Sequence Changes in a Minibinder for an SRPBCC Family Protein

The target is an SRPBCC family protein from Hyphomicrobiales: MSYDGVFLDNSTVRFERLLPGPIERVWNYLTKSEYLETWLAGAKGDWRPGGEITLAFTFSAQDECGDSSCKGVIQDYDPPRLLSYNWTELDPAGKAKPASIVRFELSPEGDEVRLVLTHRKLAADEMPGFGAGWDSHLHYLAARLGGEPVKTFSEVFQPALKHYATLAKQ

The starting binder is: SRREEFDRLLAELARRFEEKGVPPEEAEEILEAVIDAGKRRRLPHPNYSFMAKLYEIFEDEEDGDEMLDELFRLAFDDR

Predicted complex (target, then binder):
């Protein structure tokens, strides 16, 4: 069990995972709200080139308004192989952070699916958090696709964060 | 209760910020982020840079990791 995220430079993190197929099922986990919320975030929007999407990474007991969220505009959309969108977060005061770009590439590999996730244009101080975050969420994705129980946040994210924080200092 | 323990650990975190001389503006921003994360109680956001900063701030303290691990377990793990 090793952490496989790679920092390609001071602004780019990359993961490569082999997931249970078929590719159309994996694609649904990237693009349909009912599946996205099981491993990543609540999701709304138009999955098409130029479409606006919103990812809500938290649920509140009362509402989903006012939560931190990622807003994006879909750039690449070639089902079931390619999805990319920009990644813009707003703080509650409304000040936008510079956008980054996440890209998902899927290819069939026998009965499995190879996923390449690349998140680029990150700020250098964001690299450990995004490394640990994607490593953890990709664990949840693989577990959901394979019908496996998921580990707790403490078991997944905290060790990953320590790993990627060390990696960022190299 | 779980809420009481979370509040106790949050107060402990605030106390340790003061002891380490963390600037008050920075400490307040981080504490607000931790409180907000605890209210949400769901899978972690991919960018939790405040968590990375917390572990860095306390990396040289004997029980810093244990305090943070428990605080975030109460915020995110099982209900």
């Amino acid at each position: 069990m090793s952490y496989d995220g790679v920092f390609l430079d001071n602004s780019t993190v990359r993961f490569e995972r082999l997931l249970p197929g078929p590719i159309e099922r994996v694609w649904n986990y990237l693009t349909k709200s009912e599946y996205l919320e099981t491993w990543l975030a609540g999701a709304k929007g138009d999955w098409r080139p130029g479409g606006e999407i919103t990812l809500a990474f938290t649920f509140s007991a009362q509402d989903e308004c006012g939560d931190s969220s990622c807003k994006g505009v879909i750039q690449d959309y070639d089902p079931p192989r390619l999805l990319s969108y920009n990644w813009t977060e707003l703080d509650p005061a409304g000040k936008a952070k510079p956008a980054s770009i996440v890209r998902f590439e899927l290819s069939p590999e026998g009965d499995e699916v190879r996923l390449v996730l690349t998140h680029r244009k990150l700020a250098a101080d964001e690299m450990p958090g995004f490394g640990a975050g994607w490593d953890s969420h990709l664990h949840y994705l693989a577990a959901r696709l394979g019908g496996e129980p998921v580990k707790t946040f403490s078991e997944v994210f905290q060790p990953a964060l320590k790993h990627y924080a060390t990696l960022a200092k190299q | 209760s779980r809420r009481e323990e979370f509040d106790r650990l949050l107060a402990e975190l605030a106390r340790r910020f003061e002891e380490k001389g963390v600037p008050p503006e920075e400490a307040e921003e981080i504490l607000e982020a931790v409180i907000d994360a605890g209210k949400r109680r769901r899978l972690p956001h991919p960018n939790y840079s405040f968590m990375a900063k917390l572990y860095e701030i306390f990396e040289d303290e004997e029980d810093g990791d244990e305090m943070l691990d428990e605080l975030f377990r109460l915020a995110f793990d099982d209900r």

Every structure and binding outcome here is computed rather than measured.

Problem: Binder L43 rests against target W39 and Y140, binder M51 meets target F153 and F157, and binder K20 has no steady contact. Would a K20→R/L43→I/M51→K variant be expected to outbind the starting sequence?

Solution: Probably not; it is predicted to fall far short, with no reliable placement on the target. Putting charged lysine against two aromatic rings is a plausible cause, though the substitutions are not separated.

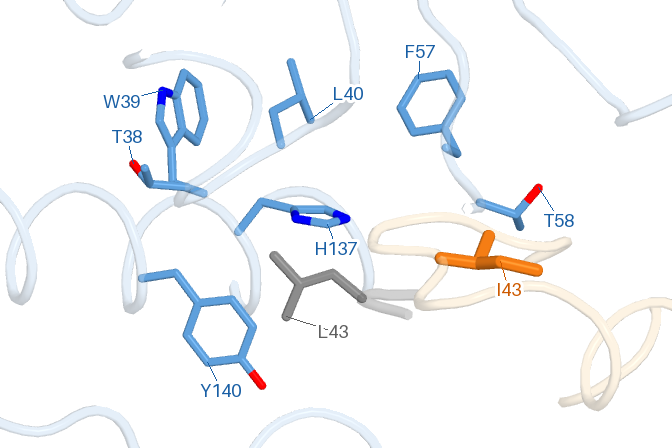
L43→I, overlaid on the earlier pose near target W39 and Y140, with the old side chain gray, the new one orange and target residues blue. Throughout, dashed lines are the polar contacts of just the one model drawn; the text follows the consensus of the predictions, so the two can differ.

Problem: Binder H45, in helix 3, touches target F57. Would skipping H45→F mean missing a better predicted binder?

Solution: No, predicted binding is about the same. Phenylalanine reaches a largely aromatic pocket of target F57, W87, F130, G133, W134 and H137. Lost contacts elsewhere, with target F153 and Q158, may offset that fit.

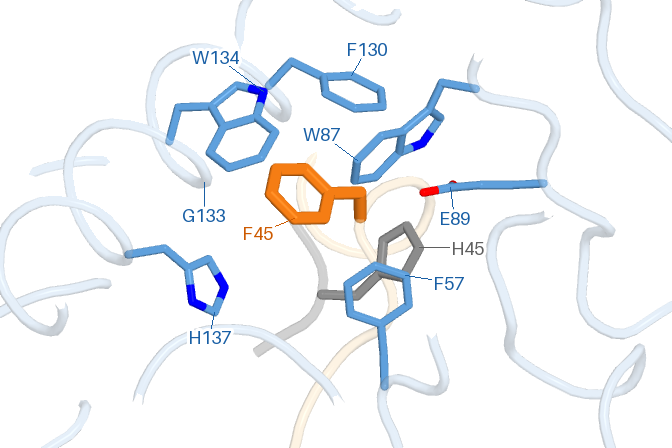
H45→F among target F57, W87, F130 and W134.

Problem: Binder S49 grazes target D125, and binder F76 lies against target F153. Does S49→V/F76→L weaken or strengthen the modelled grip?

Solution: It weakens it. The variant has no dependable pose, so contacts cannot explain the decline.

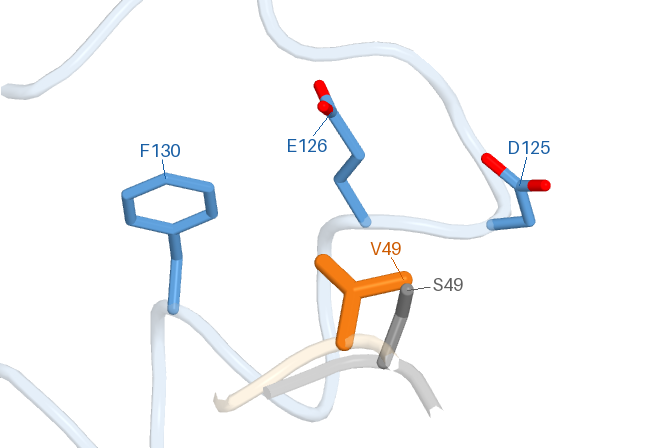
S49→V near target D125, E126 and F130.

Problem: Binder R42, in a loop, leans on target F59. Does predicted binding rise after R42→N?

Solution: No, it falls, and the binder's placement becomes uncertain. Short, neutral asparagine may lack the reach or charge that arginine offers this target loop.

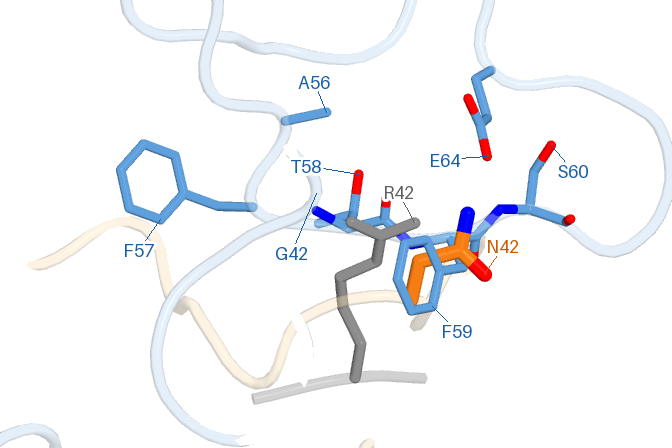
R42→N, overlaid on the earlier pose near target F57, T58 and F59.

Problem: Binder H45 touches target F57, binder F76 meets target F153, and binder A75 has no steady partner. Is H45→F/A75→I/F76→L likely to reinforce the interaction?

Solution: Yes, binding is predicted to improve, and this becomes the parent sequence, the base for further substitutions. The pose shifts, with binder F45 in the aromatic pocket and binder L76 against target F153, S154 and F157. Binder I75 still has no steady contact. H45→F alone changed little, so the benefit seems to need one or both helix 4 substitutions.

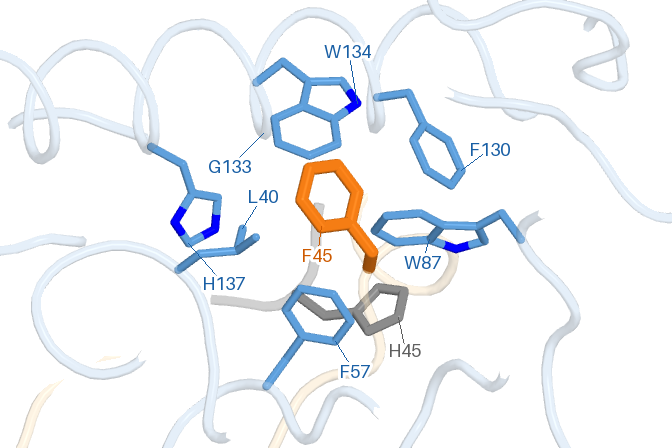
H45→F with target L40, F57, W87, F130 and W134.

Problem: Binder F45 now fills the pocket around target W87 and W134. If built, would F45→P be expected to beat the parent sequence?

Solution: Probably not; they come out even. Proline keeps only target F57, but the pose shifts and binder P46 moves against target W87, G133 and W134. That neighbor may compensate for the missing aromatic ring.

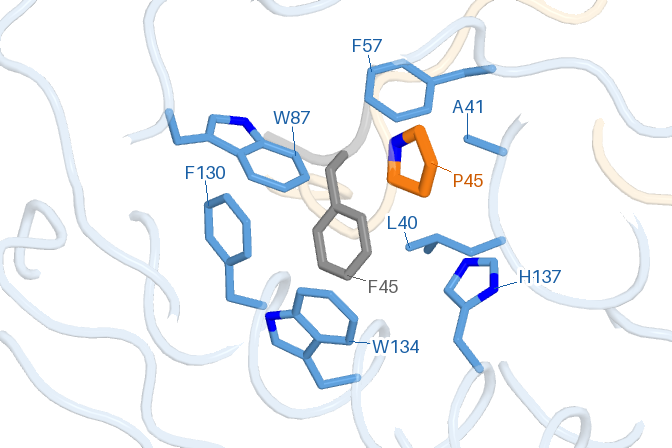
F45→P near target F57, W87 and W134.

Problem: Binder R40, in a loop, only brushes target S60. Would leaving out R40→I cost us a better predicted binder?

Solution: No, it is expected to bind about equally. Isoleucine finds target C65, but this small nonpolar contact apparently adds little.

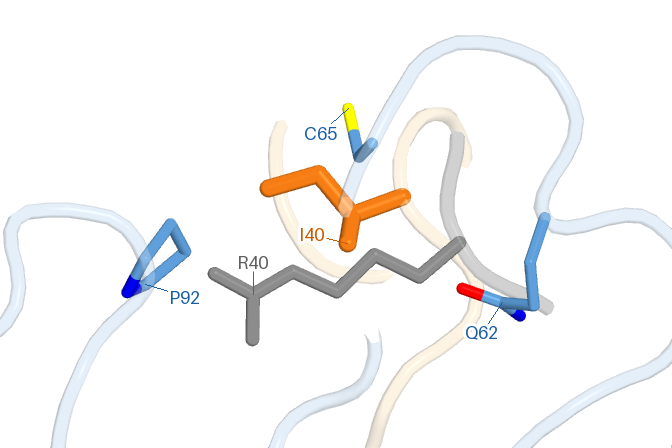
R40→I near target Q62, C65 and P92.

Problem: Binder P44 skims target E89, and binder F45 occupies the pocket. Binder Y48 lies along target G129, G133, F153 and F157 and hydrogen-bonds to target H137. What does P44→L/F45→L/Y48→D do to the modelled grip?

Solution: It weakens it, leaving no trustworthy pose. Position 45 has already tolerated losing its aromatic ring, so suspicion falls on Y48→D, which puts a short acid against a largely nonpolar surface. The other substitutions could also contribute.

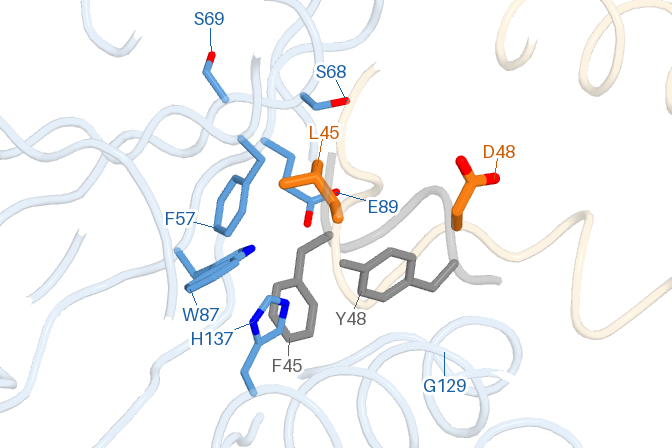
F45→L/Y48→D near target F57, W87, G129 and H137.

Problem: Binder L43 grazes target F57. Binder D69, in helix 4, has a backbone hydrogen bond to target Q158 and a salt bridge to target K162. Does computed binding rise after L43→V/D69→E?

Solution: Yes, it rises sharply, giving a new parent sequence. Binder V43 remains marginal, while binder E69 keeps the backbone bond and rests against target Q158, without the salt bridge in this model. Binder D65 and F72 also gain contact with that glutamine. Helix 4 may be better seated, but neither substitution can take the credit alone.

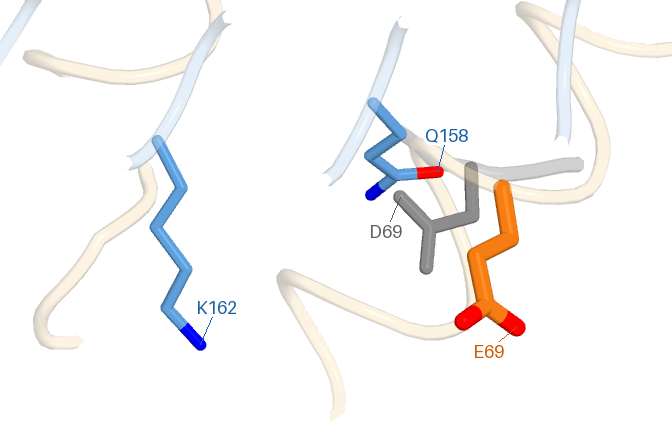
D69→E beside target Q158 and K162.

Problem: Binder D65 and E69 both hydrogen-bond to target Q158 through their backbones, and binder D77 hydrogen-bonds to target T152, F153 and S154. Is D65→N/E69→Y/D77→L likely to reinforce the interaction?

Solution: No, it is predicted to undermine it badly, so the parent sequence stays. Binder Y69 preserves the contacts with target Q158, but binder N65 merely brushes target K162, and binder L77 loses all steady contact. Leucine's side chain cannot hydrogen-bond, making position 77 the leading suspect, although removing acids near target K162 may hurt too.

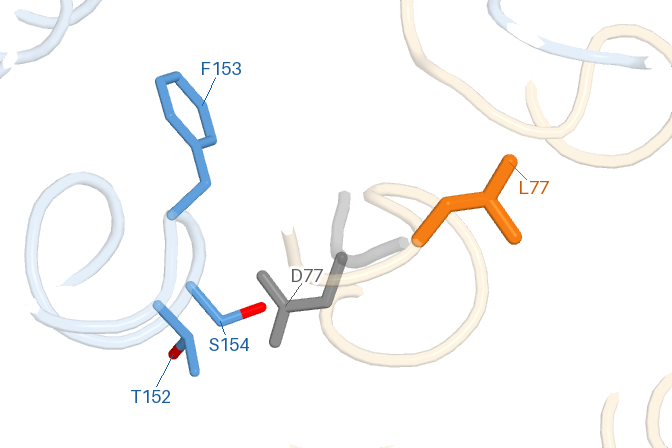
D77→L beside target T152, F153 and S154.

Problem: Binder P46, early in helix 3, sits against target C70 and E89. Would a P46→S variant be expected to beat the parent sequence?

Solution: Most likely, yes, and it becomes the new parent sequence. Serine hydrogen-bonds to target E89 through both side chain and backbone, and binder F45 adds its own backbone bond. Proline has neither a hydroxyl nor a backbone NH, so supplying donors for that carboxylate probably explains the gain.

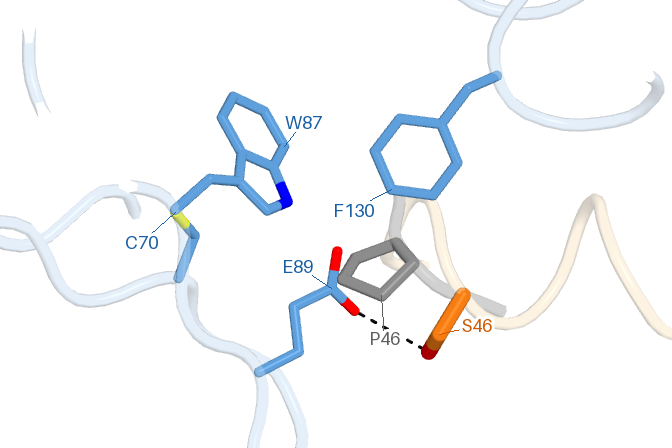
P46→S near target C70, W87 and E89.

Problem: Binder F50 has no steady target contact, and binder E56 just reaches target K169. Would dropping F50→A/E56→I mean missing a better predicted binder?

Solution: No, predicted binding is about the same. Binder A50 stays out of contact, and binder I56 meets target A165. Both positions seem peripheral to the interface.

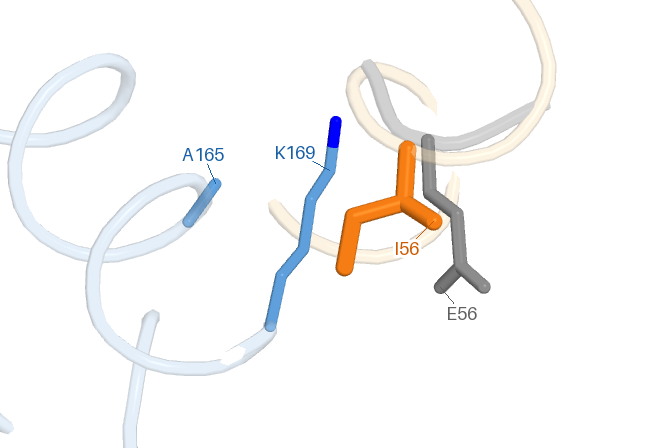
E56→I near target A165 and K169.

Problem: Binder F45 fills the pocket and bonds to target E89 through its backbone. Binder E69 contacts target Q158 and now forms a salt bridge with target K162. Does F45→D/E69→S weaken or strengthen the modelled grip?

Solution: It weakens it greatly. The pose shifts, and binder D45 gives up most of the pocket and sits near the like charge of target E89. Binder S46 loses its backbone bond to that glutamate, while binder S69 keeps only its backbone bond to target Q158. Repulsion and the lost salt bridge could both matter.

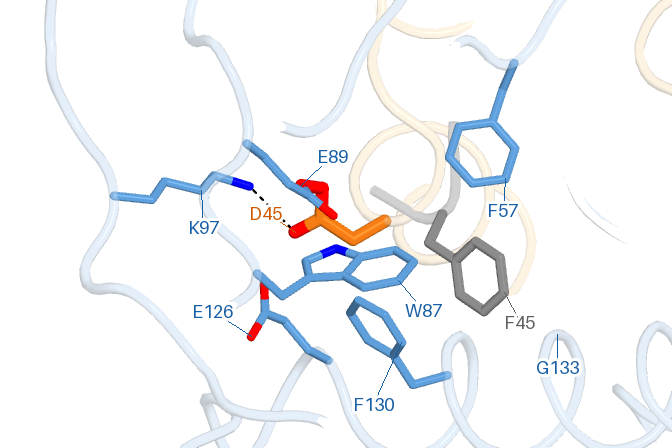
F45→D near target W87, E89 and F130.

Problem: Binder E56, in helix 3, has only a glancing contact with target K169. Does predicted binding rise after E56→I alone?

Solution: No, it stays flat. Isoleucine again touches target A165, probably too small a surface to make a difference.

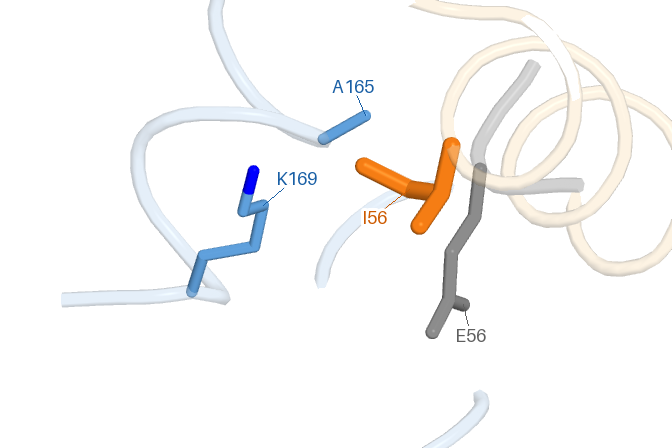
E56→I by target A165 and K169.

Problem: Binder E18 has no steady partner, binder S49 skims target D125, E126 and G129, and binder E56 grazes target K169. Is E18→K/S49→V/E56→I likely to reinforce the interaction?

Solution: No, predicted binding is left about as it is. Binder K18 stays out of contact, binder V49 meets target E126 and F130, and binder I56 meets target A165. Binder K53 gains a salt bridge to target D125, but binder A52 and Y55 lose target L161, perhaps cancelling the gains. Valine at 49 is thus tolerated here, despite its part in an earlier decline.

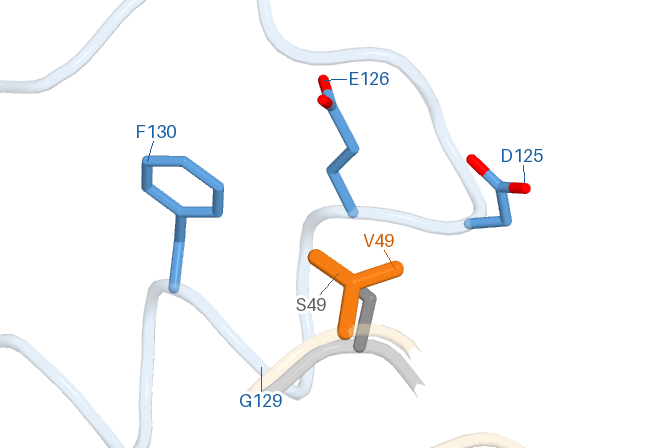
S49→V near target D125, E126, G129 and F130.

Problem: Binder R41 brushes target T58, and binder R73 lightly touches target S154 and Q158. Would R41→Q/R73→K be expected to outbind the parent sequence?

Solution: Probably not; the predictions are even. Binder Q41 forms a backbone-to-backbone hydrogen bond with target T58 and touches target S60, while binder K73 stays marginal. The added loop contacts bring no clear benefit.

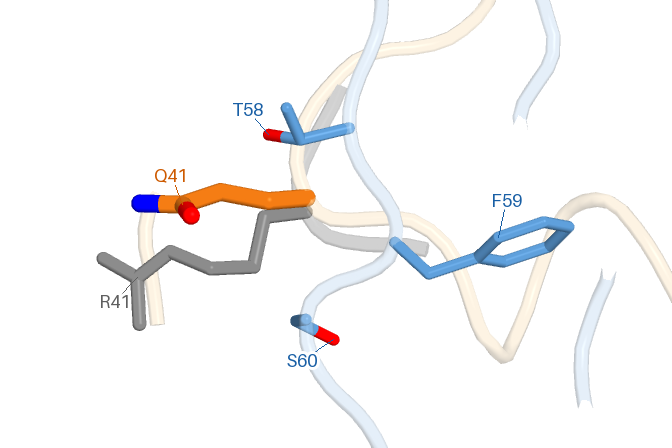
R41→Q beside target T58, F59 and S60.

The best design carries L43→V/H45→F/P46→S/D69→E/A75→I/F76→L and is predicted to bind far better than the start: SRREEFDRLLAELARRFEEKGVPPEEAEEILEAVIDAGKRRRVPFSNYSFMAKLYEIFEDEEDGDEMLEELFRLILDDR

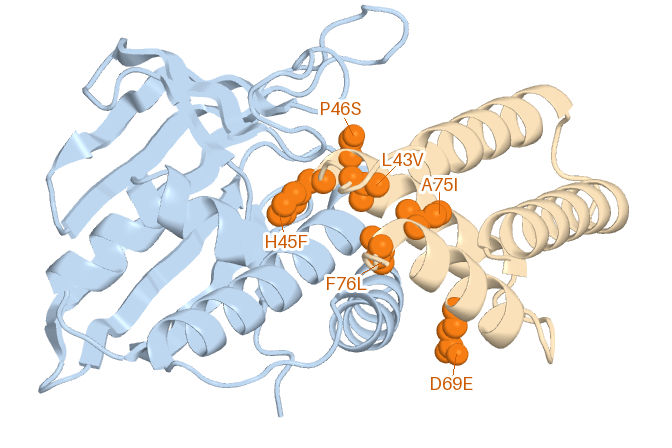
The final complex, with the target pale blue, the binder pale orange and side chains that differ from the start as orange spheres.

The predictions favor a nonpolar core built on helix 3. Binder F45 fills the pocket of target F57, W87, F130 and W134, although proline was tolerated while P46 could move in. Binder Y48 and M51 cover target F157, with the tyrosine also bonding to target H137, and binder L76 adds cover over target F153 and F157 from helix 4.

Around that core, the models favor well-matched polar groups: serine at binder 46 donating hydrogen bonds to target E89, glutamate at binder 69 beside target Q158 and K162, and aspartate at binder 77 for target T152 and S154. Binder positions 40, 41, 50, 56 and 73 appear more forgiving.

The predictions argue against shortening binder R42 to asparagine. They also caution against acids at binder 45 or 48, lysine at 51 and a nonpolar side chain at 77, though each of these was tried only alongside other substitutions.